# Side-chain changes in a nanobody against a DinB-like protein

The surface covered by this nanobody was almost entirely helical, mixing leucines, histidines and a phenylalanine with several glutamates and arginines. It belonged to the target, a DinB-like domain-containing protein from Chloroflexota. All structures and binding outcomes described here came from computation, not from measurement.

Target sequence: MDKATLIRRIHEERERLLQALEGLSPEEMTDVPVVGEWTVKDILAHLAVWQGRLITALFQLEQGRRPKDLELSPAEVDALNARIYREQKDRPLERVLADLHGTFQQLLRRLERFSDADLTQPGRFPGLAGPLWELIASETYEHDAEHRVDIERWRAARRGSPGG

Starting binder sequence: EVQLVESGGGLVQPGGSLRLSCAASGFFFRLYYMYWVRQAPGKGLEWVSEIPGLGISIKYADSVEGRFTISRDNAKNTLYLQMNSLRPEDTAVYYCAKGQGPGATEESLEESRGQGTLVTVSS

Numbering ran sequentially along each chain, without an antibody scheme. At the start, the binder's CDR1 loop lay against target residues including H11, E15, L18 and H101. CDR2 extended from target L18 to E94 and L97, and CDR3 met target A98 and H101. Each mutant was built from, and compared with, the incumbent, meaning the best design so far.

## L31W/Q100H

L31W/Q100H, within the binding region of the nanobody, was predicted to disfavor binding strongly. Binder L31 in CDR1 had nestled among target H11, R14, E15, L18 and F104, and its backbone, like that of Q100 in CDR3, had hydrogen-bonded to target H101. The mutant could not be placed reliably. Tryptophan may have been too bulky, although this pair alone could not show which change was responsible.

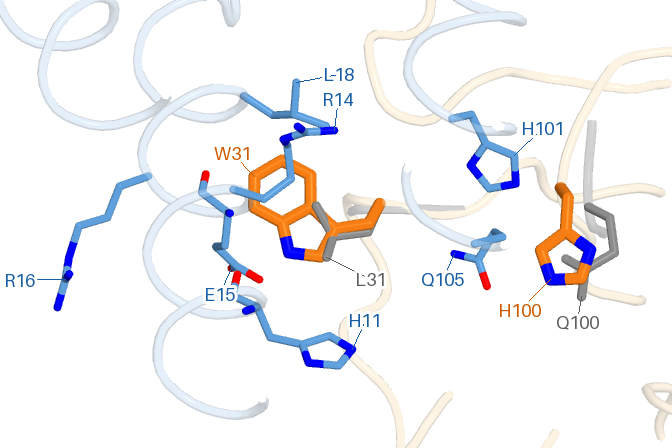
L31W/Q100H is laid onto the earlier pose near target H11, R14, E15, L18 and H101, with old side chains gray, new ones orange and target residues blue. The close-ups each come from a single predicted structure, whose polar contacts are dashed; the text goes by what most predictions agree on, which may be fewer bonds.

## F28L

The F28L mutant was predicted to bind less strongly. Binder F28 in CDR1 had rested against target H11, whereas leucine left the binding mode uncertain. Leucine is hydrophobic too, so the loss suggested that a flat ring suited the histidine better than a branched chain.

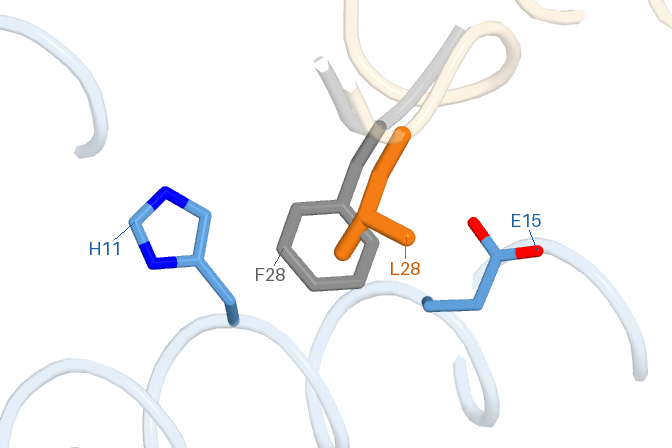
F28L is shown with target H11 and E15.

## L31V/S57T

In the modelling, L31V/S57T seemed binding-neutral, and the starting design remained the incumbent. The shorter valine kept target R14, E15 and F104 but lost H11, L18 and the backbone bond to H101. In CDR2, threonine touched target E94 as serine had. Binder Y32 also gained a hydrogen bond to target H11, which may have offset the lost packing.

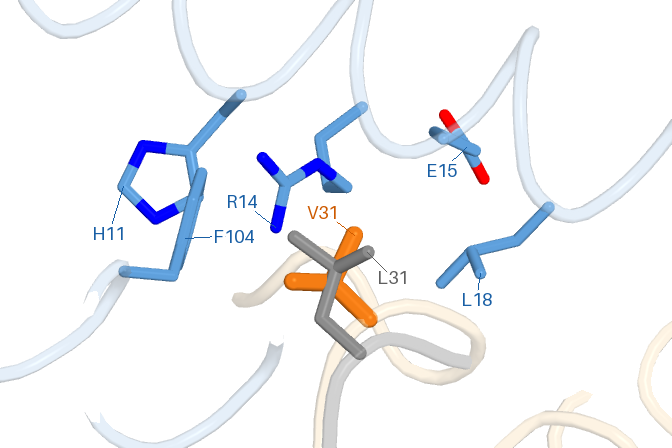
L31V is shown with target H11, R14, E15, L18 and F104.

## F28Y/S57H

Applied to the incumbent, F28Y/S57H favored predicted binding, and both changes were carried forward. Tyrosine preserved the ring against target H11. Histidine, larger than serine, reached target L93 as well as E94, while binder I56 lost touch with target M29. The wider reach at position 57 was a plausible benefit, but neither change was tested alone.

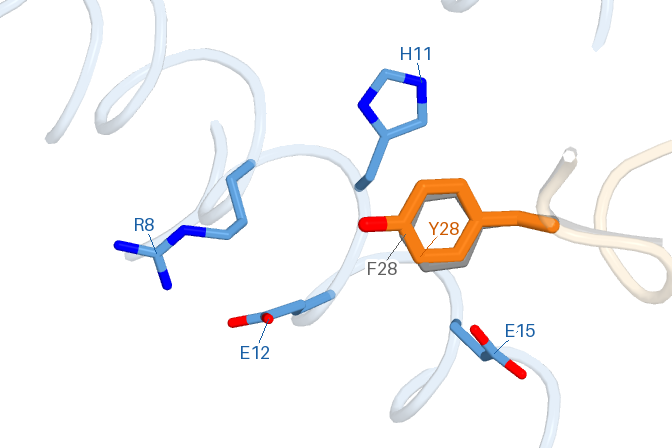
F28Y is shown with target R8, H11, E12 and E15.

## Y33N

Set against Y33N, the incumbent was expected to remain by far the better binder. Binder Y33 in CDR1 had lain against target H101, and with asparagine no dependable arrangement of the complex emerged. A short polar amide probably could not replace the broad surface of the ring.

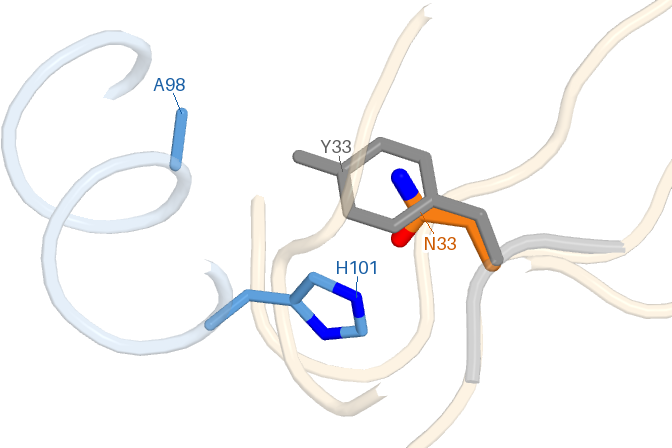
Y33N is laid onto the earlier pose beside target A98 and H101.

## G99H/G101Y

Built from the incumbent, G99H/G101Y was computed to be much the weaker binder. Both CDR3 glycines had only grazed target H101, and the mutant had no trustworthy placement. Glycine fits tight spaces and allows unusual backbone angles, so one or both rings may have crowded the interface or reshaped the loop.

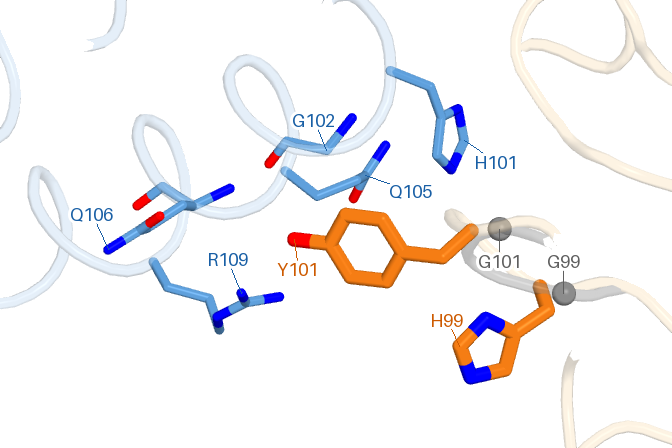
G99H/G101Y is laid onto the earlier pose near target H101, G102, Q105, Q106 and R109.

## G53P

G53P, within the binder's CDR2, was predicted to favor binding strongly, and it joined the incumbent. Glycine had made no lasting contact with the target, whereas proline settled against target H101, already the partner of binder Y33. Its compact ring added nonpolar surface and may also have stiffened the loop, lowering the cost of adopting the bound shape.

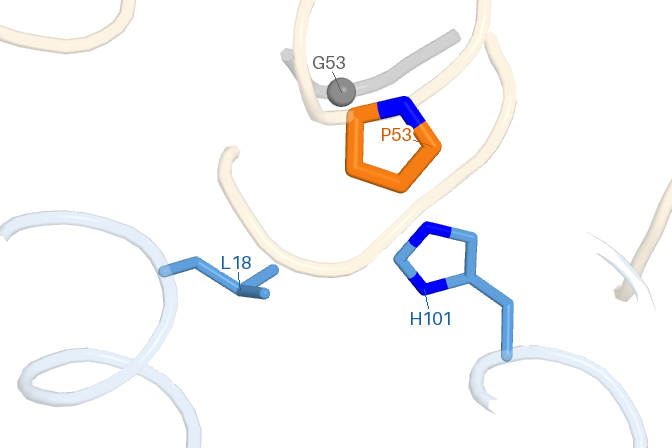
G53P is shown with target L18 and H101.

## Y33I

The Y33I mutant was expected to bind far less strongly. Isoleucine gave up the tyrosine's contact with target H101 and found no stable substitute, while binder H57 lost target L93. Taken with the asparagine result, this suggested that position 33 needed the reach or flat face of tyrosine, and that hydrophobicity alone was insufficient.

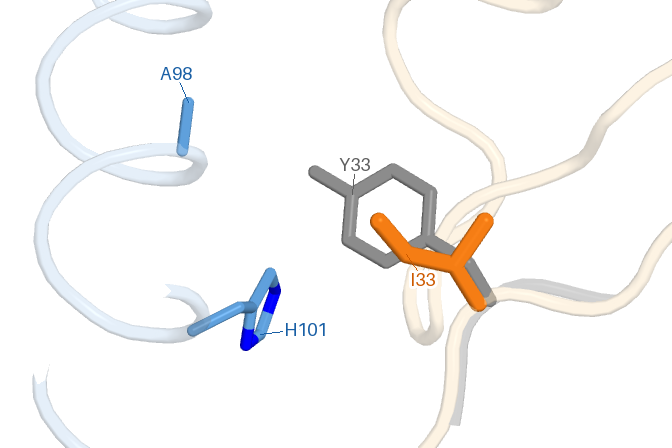
Y33I is shown with target A98 and H101.

## R30K/Y33W

R30K/Y33W seemed to hurt modelled binding badly. Binder R30 in CDR1 had lain along target E15, L18 and Q19, forming salt bridges to E15 and E22. Lysine touched E15 and hydrogen-bonded to Q19, but made neither bridge. Tryptophan, like tyrosine, contacted target H101.

Elsewhere, binder framework residue N74 lost its hydrogen bond to target E22, while target Q105 gained a backbone bond from binder L31 and contact with binder Q100. Arginine's broad charged group can span two carboxylates more readily than lysine's amine, which may explain the decline, although a cost from tryptophan could not be excluded.

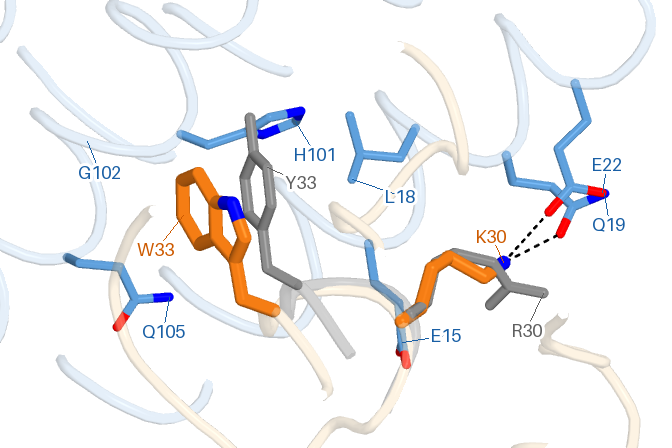
R30K/Y33W is shown with target E15, L18, Q19, E22 and H101.

## Q100E

Applied to the incumbent, Q100E favored computed binding and was kept. By this stage, binder Q100 only brushed target Q105 and R109. Glutamate packed against Q105 and formed a salt bridge with R109. Because the two side chains are nearly the same size, the added negative charge was the likely source of the gain.

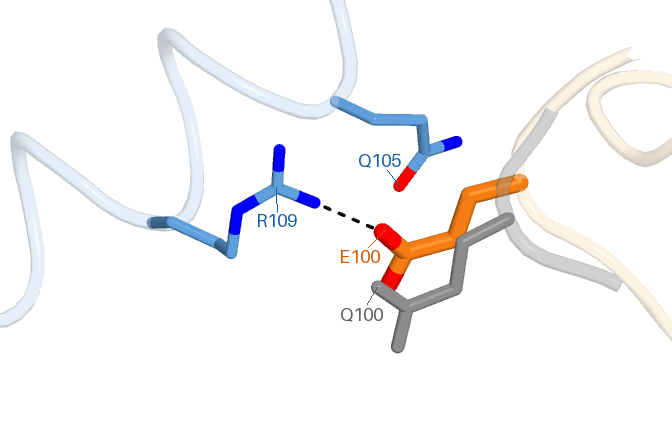
Q100E is shown with target Q105 and R109.

## I56W/H57K

Compared with I56W/H57K, the incumbent was predicted to stay much the better binder. In CDR2, tryptophan traded isoleucine's contact with target L97 for P26, L93 and E94. Lysine retained histidine's contact with target E94, without forming a salt bridge, and lost L93. Binder Y28 also parted from target E15. The new contacts apparently did not repay those lost, but the two changes could not be judged separately.

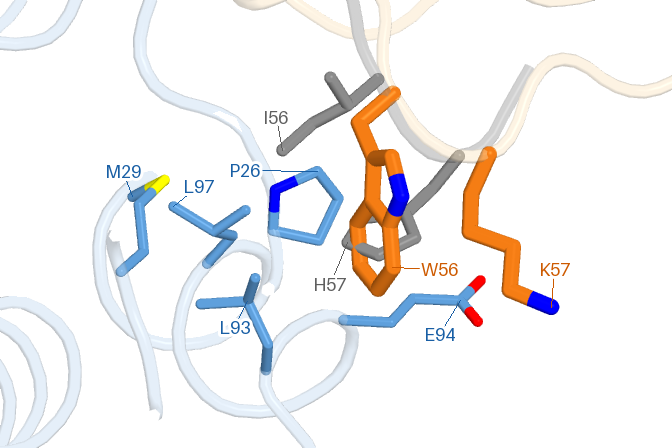
I56W/H57K is shown with target P26, M29, L93, E94 and L97.

## Y28H

The Y28H mutant was modelled as neither clearly stronger nor weaker than the incumbent, so tyrosine stayed. Both rings lay against target H11 and E15. Histidine added a hydrogen bond to E15, and binder R30 gained packing against target E22, yet these extras brought no evident advantage. The tie fitted the idea that position 28 chiefly needed an aromatic ring.

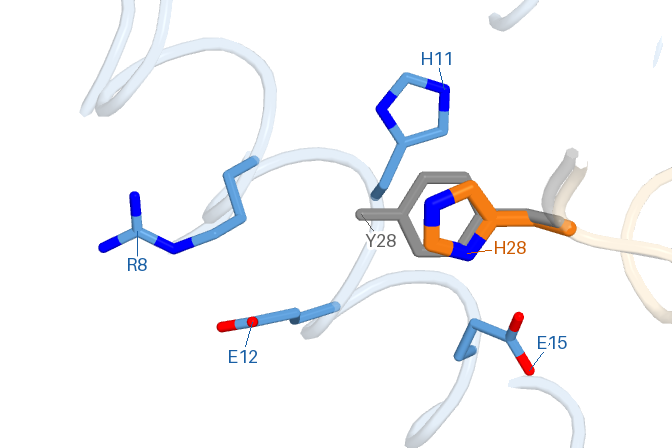
Y28H is shown with target R8, H11, E12 and E15.

## E100L

E100L, within the binder's CDR3, was expected to disfavor binding sharply. Leucine still touched target Q105 but could not keep the salt bridge to target R109. This supported the inference that charge, more than packing, made glutamate useful here.

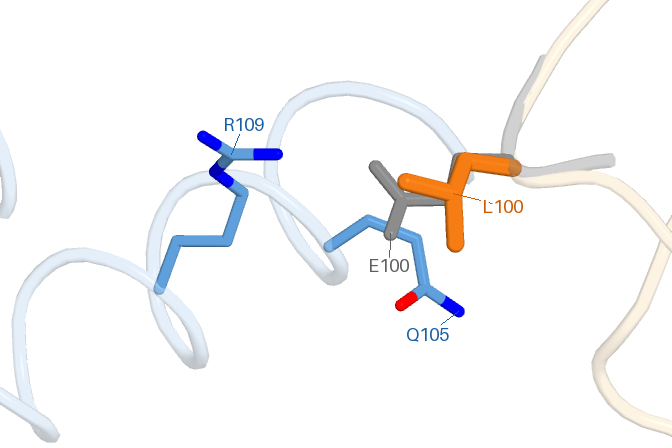
E100L is shown with target Q105 and R109.

## L31W

The L31W mutant was computed to bind far less strongly. Leucine's fit among target H11, R14, E15, L18 and F104 gave way to a complex with no reliable geometry. Tryptophan was thus damaging even without Q100H, most likely because it overfilled the site.

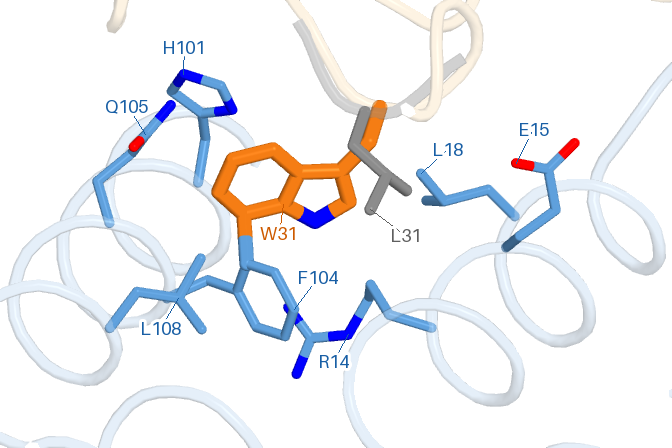
L31W is shown with target R14, E15, L18, H101 and F104.

## L31G

L31G seemed to hurt predicted binding severely. Glycine lost the leucine's packing and merely skimmed target L18, H101 and Q105, while binder Y28 lost target E15. Removing the side chain presumably left empty a space that even valine had partly filled.

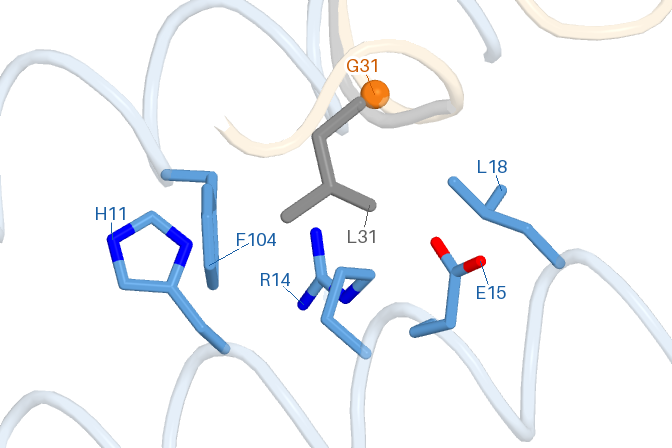
L31G is shown with target H11, R14, E15, L18 and F104.

## The design with F28Y/G53P/S57H/Q100E

The best design overall carried F28Y/G53P/S57H/Q100E. It was predicted to bind far better than the start, with a confidently modelled interface.

Final binder sequence: EVQLVESGGGLVQPGGSLRLSCAASGFYFRLYYMYWVRQAPGKGLEWVSEIPPLGIHIKYADSVEGRFTISRDNAKNTLYLQMNSLRPEDTAVYYCAKGEGPGATEESLEESRGQGTLVTVSS

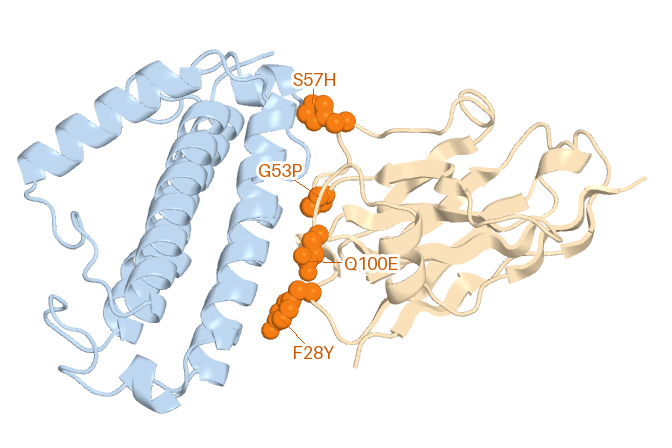
The whole final complex is shown with the target pale blue, the binder pale orange and the side chains that differ from the start as orange spheres.

## What this target wanted from a binder

In CDR1, the predictions favored an aromatic ring at binder position 28 against target H11, and a medium aliphatic side chain at 31 against target R14, E15 and F104. Target H101 was best served by binder tyrosine at 33 and proline at 53, and target R109 by glutamate at 100.

The favored design also had arginine at 30 bridging target E15 and E22, isoleucine at 56 on target L97, and histidine at 57 on target L93 and E94, though these positions were tested only in paired changes. Binder L54 against target L18 and L21, and the salt bridge from binder K59 to target E94, were never varied.

The predictions argued against tryptophan or glycine at binder position 31, nonaromatic replacements at 28 or 33, and loss of the negative charge at 100. They also disfavored putting bulky rings in place of both CDR3 glycines at 99 and 101.